Single replacements in a minibinder against a nucleotidyltransferase

The target was a nucleotidyltransferase from Phaeodactylibacter xiamenensis.

Target sequence: MNTPDLNDLNYLLPKTKQVLLDLATFEWLKDYTFVGGSGLSLYLHHRLSEDIDLFTWKAKLNTPEILNHIERRFGTAFSIQLDTDKQLDLDVQGVKVTFFANDWDALRNNLHFTQNLYLANLDLLTGMKVNTLFLRARFRDYYDLYALNLEGFSVAEMYTIIERLMPGIRNTKWSPTGANGQHGER

Starting binder sequence: MSEETRRKLLRIVDAGERRVKNLTPNIRKQFNDLREIIRSIGPVSEEEEQIKARRILELLLLLLPVEYVIPVMEQIGDPVNYDKIEEILER

Predicted starting complex, target first:
Amino acid sequence: MNTPDLNDLNYLLPKTKQVLLDLATFEWLKDYTFVGGSGLSLYLHHRLSEDIDLFTWKAKLNTPEILNHIERRFGTAFSIQLDTDKQLDLDVQGVKVTFFANDWDALRNNLHFTQNLYLANLDLLTGMKVNTLFLRARFRDYYDLYALNLEGFSVAEMYTIIERLMPGIRNTKWSPTGANGQHGER
Amino acid sequence: MSEETRRKLLRIVDAGERRVKNLTPNIRKQFNDLREIIRSIGPVSEEEEQIKARRILELLLLLLPVEYVIPVMEQIGDPVNYDKIEEILER
Repeated sequence: MNTPDLNDLNYLLPKTKQVLLDLATFEWLKDYTFVGGSGLSLYLHHRLSEDIDLFTWKAKLNTPEILNHIERRFGTAFSIQLDTDKQLDLDVQGVKVTFFANDWDALRNNLHFTQNLYLANLDLLTGMKVNTLFLRARFRDYYDLYALNLEGFSVAEMYTIIERLMPGIRNTKWSPTGANGQHGER
Repeated sequence: MSEETRRKLLRIVDAGERRVKNLTPNIRKQFNDLREIIRSIGPVSEEEEQIKARRILELLLLLLPVEYVIPVMEQIGDPVNYDKIEEILER
């Protein structure tokens, strides 16, 4: 599997790409890892994706710090959709941006992508996606996992990965896959 | 895992495999991998058993012909409707 580069951002919606690159200028973003369907689309090129999901291996988010930075940069062009100690859902310039935290002790690898933005490797993306299929909306998560299976992730490998993440993922309400028209109906 | 759940899962995997028109060596191996996983699960709580069963069934979806995916997926709930899944795959 090839490591994504800047040209692969064309598999995100234009507004998603713009917000992501704006966020990438923040020094504090290096504490987070770009995950979810949009992270996966950079590797697989299997669909356009529009959400931004940012993960940290910490027990809790520093939500006041995140919101302070977002407000300074975006002013009134953001809103809060969910705010807990482990998950912060924002709408930033019309793009769903989720920050979430879980301190599980597995799959702690990421790759530098551009500026302060780090990208999850495929093992982490796969484990999170299998867990998301278990927890909620099924067809788009199925489609993403099917694409991974065609790229060589066997069902045995997927099972092994999710079992390694099980305690951490089960304790997190993570829902990075929003409903949008380009991903079809859930 | 209870022996009842193990038996139901193994029957479902067998039924799913019978639906595959072009059973390549890779796909056959993946069906066998699921069987090996099912057989390897030891004693667990009812909650953990349900979680593991759903994970196995969701991964099975990746191996099924597309026409079975949505009907089977709809039965992977809380609780899993094992009998309906098997019935769908026997059609």

All structures and binding outcomes described here were computed, and none was measured.

The first candidate carried R55Y, in the binder's third helix, and was predicted to bind far better than the starting design. Arg55 had lain against target Tyr159 and Ile162 and formed a salt bridge with Glu163. Tyr55 kept the Ile162 contact, reached target Val130, Phe134 and Met166, and hydrogen-bonded to Asn131. Nearby, binder Ile51 gained contact with target Met166, and binder Arg54 gained a hydrogen bond to the backbone of target Phe134. An aromatic ring probably suited this largely nonpolar patch better than a charged chain. The candidate became the parent, the design on which further replacements were made.

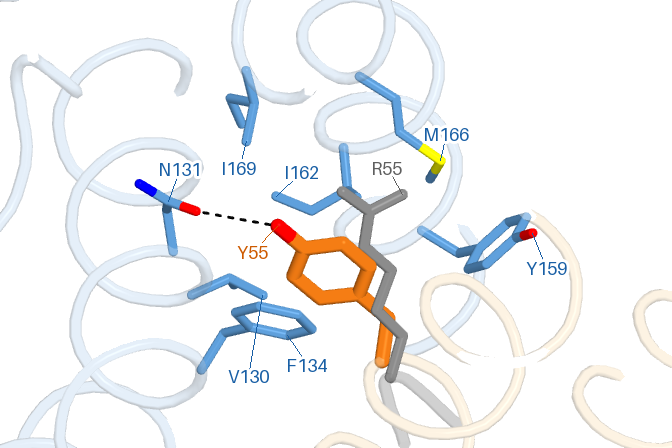
R55Y is shown with the old side chain in gray, the new one in orange, and target residues including Val130, Asn131, Phe134, Ile162 and Met166 in blue. Each close-up shows one of several predicted models, with close polar atoms joined by dashes; some don't hold up in repeat predictions, and the text doesn't count them.

With L62F, further along the third helix, predicted affinity was lower than the parent's. Leu62 had nestled among target Tyr142, Leu145, Tyr146 and Met158. Phenylalanine kept these neighbors and added Asn149, so lost contacts did not explain the result. The larger, rigid ring may have fitted the space less comfortably. Leu62 was retained.

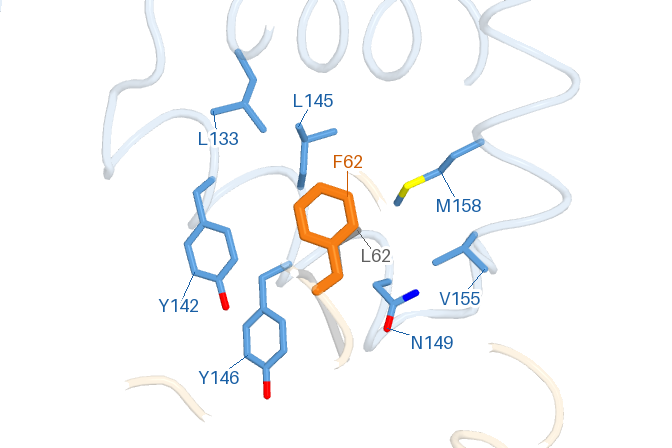
L62F is shown among target Tyr142, Leu145, Tyr146, Asn149 and Met158.

G77Q, in a binder loop, outperformed the parent in silico. Neither glycine nor glutamine made lasting contact with the target, so the interface offered no explanation. Replacing glycine can restrict a flexible backbone, although that remained conjecture here. The new parent carried R55Y/G77Q.

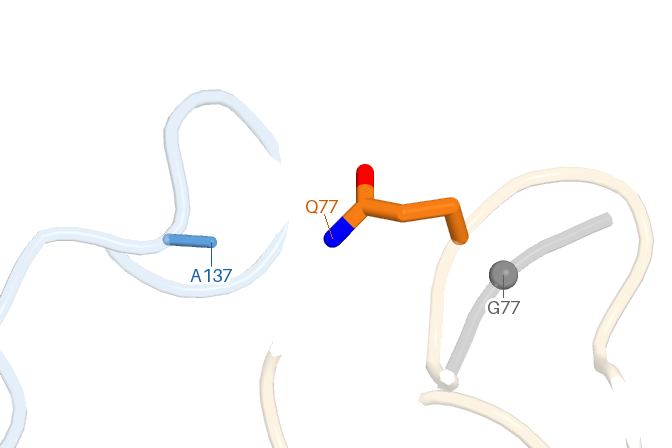
G77Q is shown with target Ala137.

The replacement I70T, in the fourth helix, was predicted to be tolerated. Ile70 had rested against target Phe139, which the smaller, more polar threonine only grazed. That contact apparently contributed little, and with no gain the parent was kept.

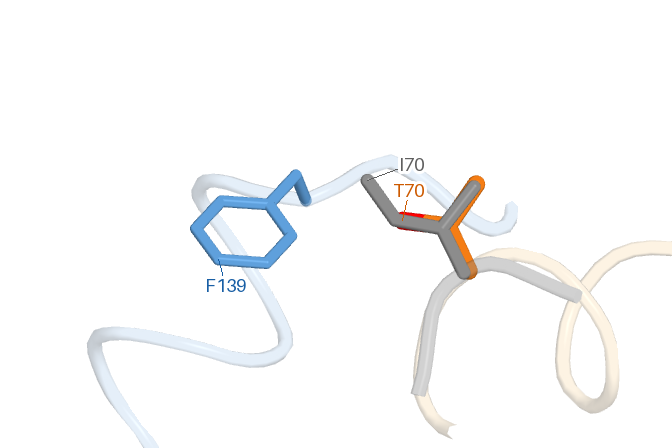
I70T is shown beside target Phe139.

V44Y, in a binder loop, left predicted affinity about the same. Neither side chain engaged the target consistently, so the added ring found no steady partner. Binder Ile51 lost its contact with target Met166 at no evident cost. The replacement was not carried forward.

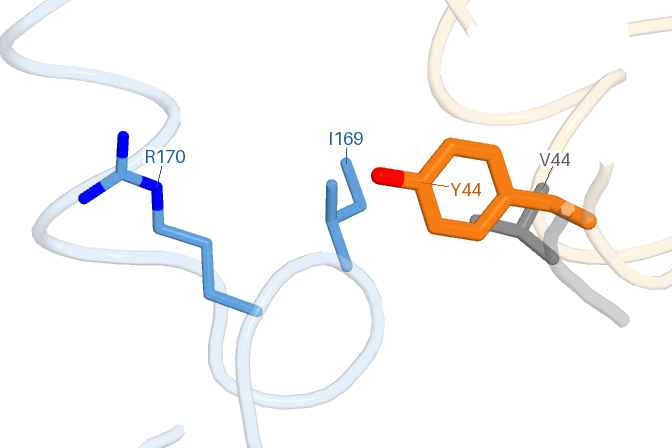
V44Y is shown with target Ile169 and Arg170.

The charge reversal K52E, in the third helix, performed much like the parent in silico. Lys52 had formed a salt bridge with target Glu163, whereas Glu52 hydrogen-bonded to target Tyr159. Binder Ile51 and Ile56 also lost their respective contacts with target Met166 and Tyr159. Either the salt bridge was dispensable or the new hydrogen bond made up for the losses. Lys52 stayed.

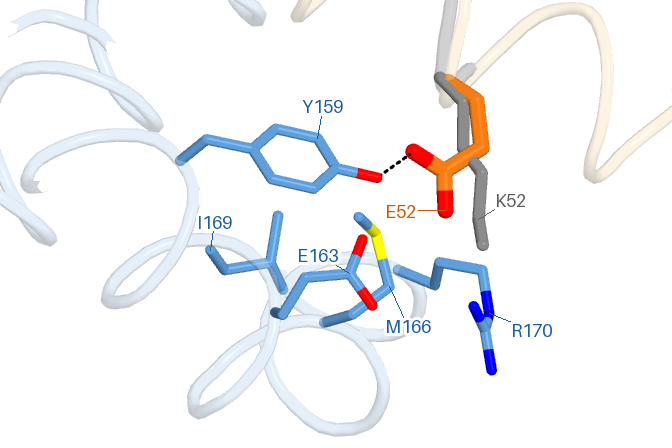
K52E is shown with target Tyr159, Glu163 and Met166.

Shortening a third-helix side chain through I56V was predicted to make little difference. Ile56 had leaned on target Tyr159, and valine, one carbon smaller, hardly reached it. Close packing here therefore seemed optional. The parent was unchanged.

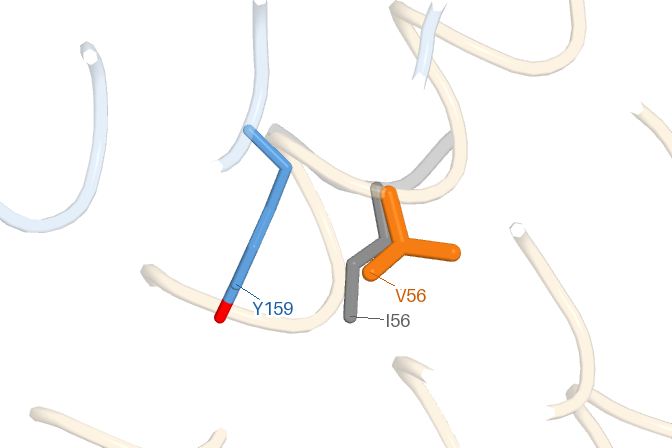
I56V is shown beside target Tyr159.

The candidate with L61A, in the same helix, was predicted to bind worse. Leu61 had pressed its side chain against target Tyr142, while Ala61 was left with a backbone hydrogen bond to that residue. The bond probably could not compensate for the lost nonpolar cover over the ring, and leucine was kept.

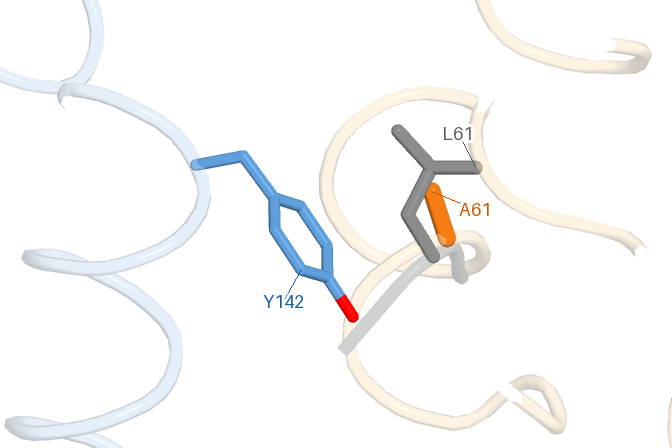
L61A is shown beside target Tyr142.

K52F underperformed the parent by a wide margin in silico. The salt bridge to target Glu163 disappeared, Phe52 found no stable partner, and the binder shifted on the target. Binder Ile51 and Ile56 came away from target Met166 and Tyr159. Because K52E had lost the same contacts without penalty, the missing salt bridge was an insufficient explanation. More plausibly, this position suited a flexible polar side chain better than a bulky nonpolar ring. The candidate was dropped.

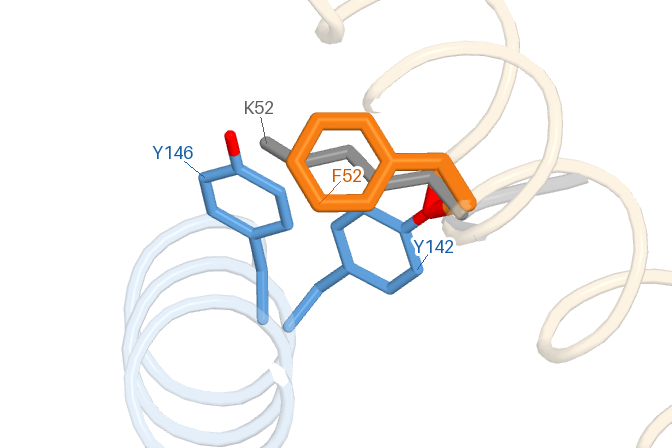
K52F is shown with target Tyr142 and Tyr146, with the parent overlaid on the candidate's pose.

L59Q, in the third helix, was predicted to be severely damaging. Leu59 had sat within a hydrophobic cluster formed by target Val155, Met158, Tyr159 and Ile162. The glutamine candidate could not be placed reliably on the target, leaving its contacts unknown. A likely reason was the cost of burying an amide without hydrogen-bond partners. Leu59 remained.

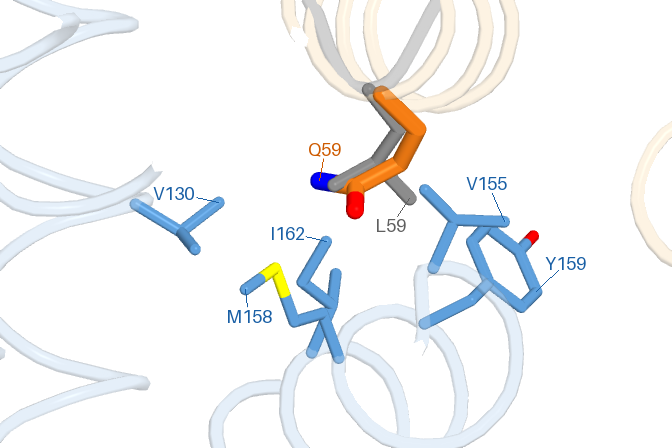
L59Q is overlaid on the parent's pose among target Val155, Met158, Tyr159 and Ile162.

Predicted affinity was far lower with Y55R, which restored the starting residue. Arginine contacted target Phe134, Tyr159 and Ile162, paired with Glu163 and hydrogen-bonded to the Met166 backbone, while binder Glu48 gained contact with target Gly168. However, the tyrosine's packing against target Val130 and Met166 was gone, as was that of binder Ile51 against Met166. The result reinforced the inference that nonpolar packing was worth more here than a salt bridge. Tyr55 was kept.

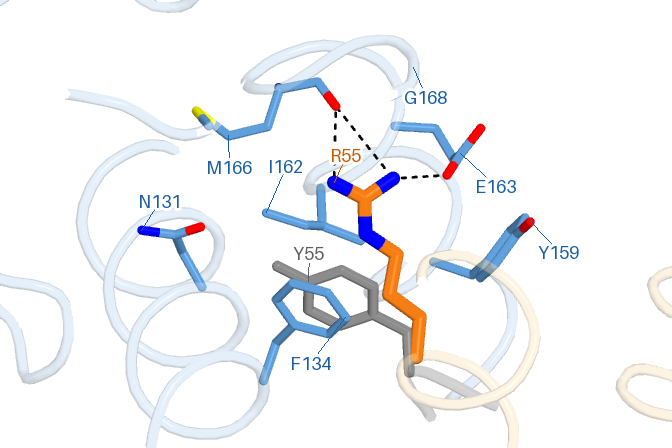
Y55R is shown with target Phe134, Tyr159, Ile162, Glu163 and Met166.

K52R was level with the parent by the score. Arginine preserved the salt bridge to target Glu163 and added a hydrogen bond to Tyr159, but it also brought its positive charge near target Arg170. The added bond and the repulsion may have cancelled out. The parent retained lysine.

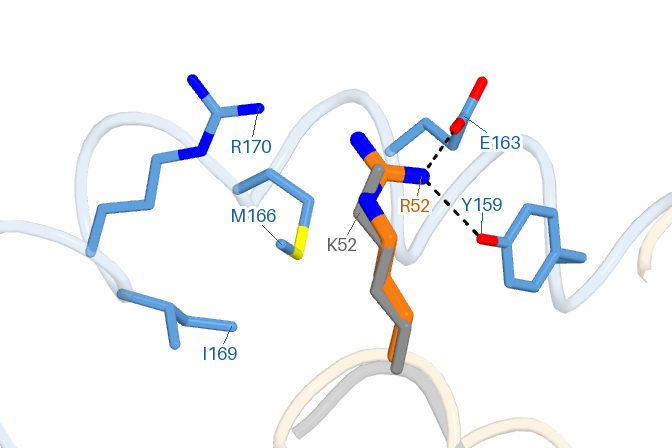
K52R is shown with target Tyr159, Glu163 and Arg170.

The third-helix candidate L63E was predicted to bind far worse. Leu63 had touched target Val155, and with glutamate no dependable binding arrangement emerged. A carboxylate beside this nonpolar residue would probably have had to shed water with little in return, although an effect on the binder's own fold was also possible. The replacement was rejected.

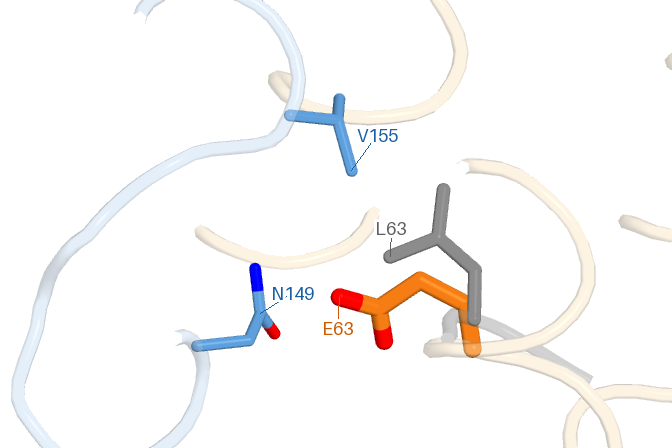
L63E is overlaid on the parent's pose beside target Asn149 and Val155.

L59M was predicted to be tolerated. Methionine kept leucine's contacts with target Val155 and Met158 and exchanged Tyr159 and Ile162 for Val130. Meanwhile, binder Tyr55 picked up target Tyr159, and binder Leu62 picked up target Val155. Set beside L59Q, this suggested that hydrophobic character mattered more than exact shape at position 59. There was no clear gain, so leucine stayed.

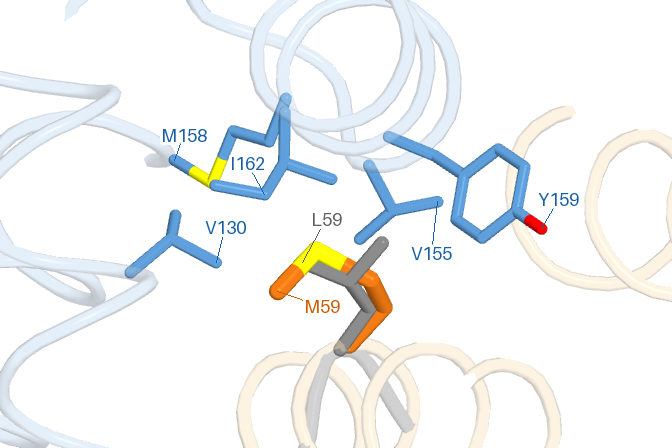
L59M is shown among target Val130, Val155, Met158, Tyr159 and Ile162.

By the score, L62N was far inferior to the parent. Leucine's contacts with target Tyr142, Leu145, Tyr146 and Met158 vanished, and asparagine merely brushed Arg140. Binder Ile56 also separated from target Tyr159. A short polar side chain was probably a poor match for this hydrophobic pocket, and together with L62F the result pointed to a preference for leucine's size as well as its chemistry. The candidate was set aside.

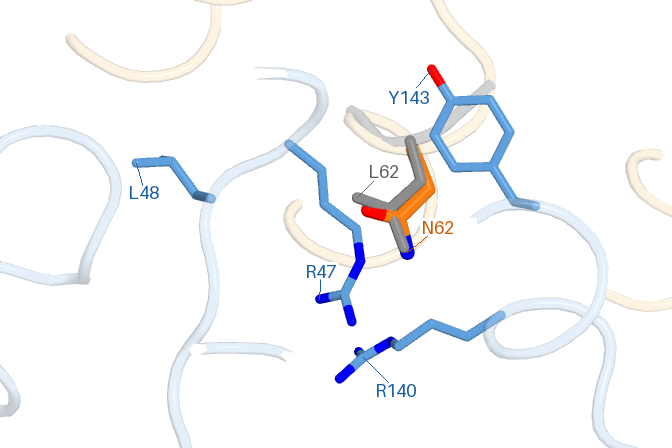
L62N is shown with target Arg47, Leu48, Arg140 and Tyr143, with the parent overlaid on the candidate's pose.

With D33S, in the second helix, predicted affinity was essentially unchanged. Asp33 had rested on target Ala156, while serine only skimmed Val155 and Ala156. The aspartate had formed no salt bridge with the target, which may explain why its charge was expendable. The replacement was not adopted.

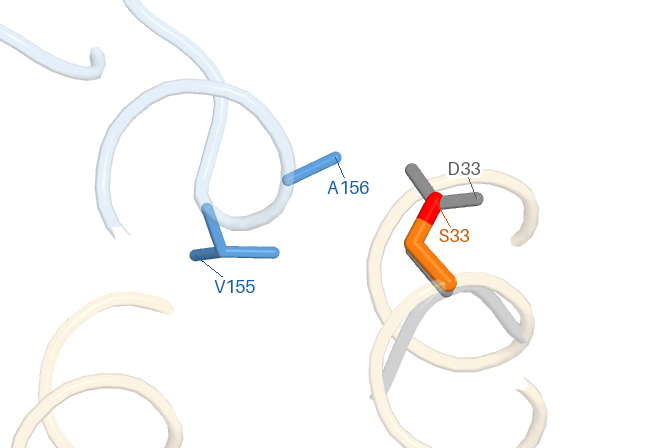
D33S is shown beside target Val155 and Ala156.

The best design overall carried R55Y/G77Q. It was predicted to bind far better than the starting design, and its interface was modelled with confidence.

Final binder sequence: MSEETRRKLLRIVDAGERRVKNLTPNIRKQFNDLREIIRSIGPVSEEEEQIKARYILELLLLLLPVEYVIPVMEQIQDPVNYDKIEEILER

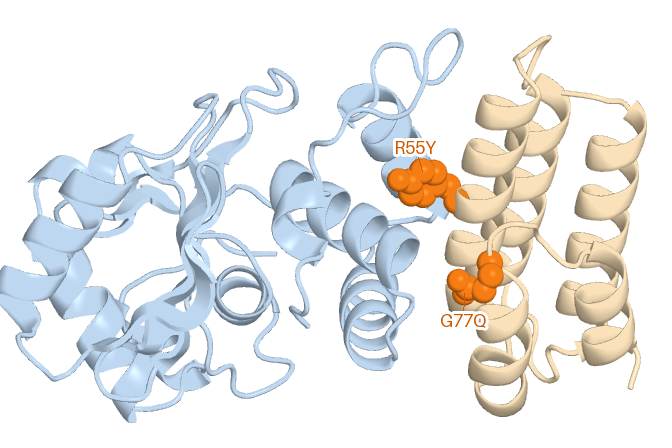
The whole final complex is shown with the target in pale blue, the binder in pale orange and the R55Y/G77Q side chains as orange spheres.

The predictions favored a binder whose third helix laid nonpolar side chains across the target's hydrophobic helical surface. At binder position 55 they preferred tyrosine to arginine, against target Val130, Phe134, Ile162 and Met166. Position 59 accepted leucine or methionine against target Val155 and Met158. Leucine was preferred at position 61 against target Tyr142, at 62 among target Tyr142, Leu145, Tyr146 and Met158, and at 63 against target Val155. Around this core, binder Gln30 hydrogen-bonded to target Asn149 and the Val155 backbone, and binder Arg54 and Glu58 to the backbone of target Phe134, although no replacement tested these positions.

Elsewhere, the predictions favored a flexible charged residue of either sign at binder position 52 and, for unclear reasons, glutamine over glycine at 77. They were indifferent to the replacements tried at 33, 44, 56 and 70. They argued against phenylalanine at 52 or 62, against trimming 61 to alanine, and strongly against polar or charged side chains at 59, 62 and 63.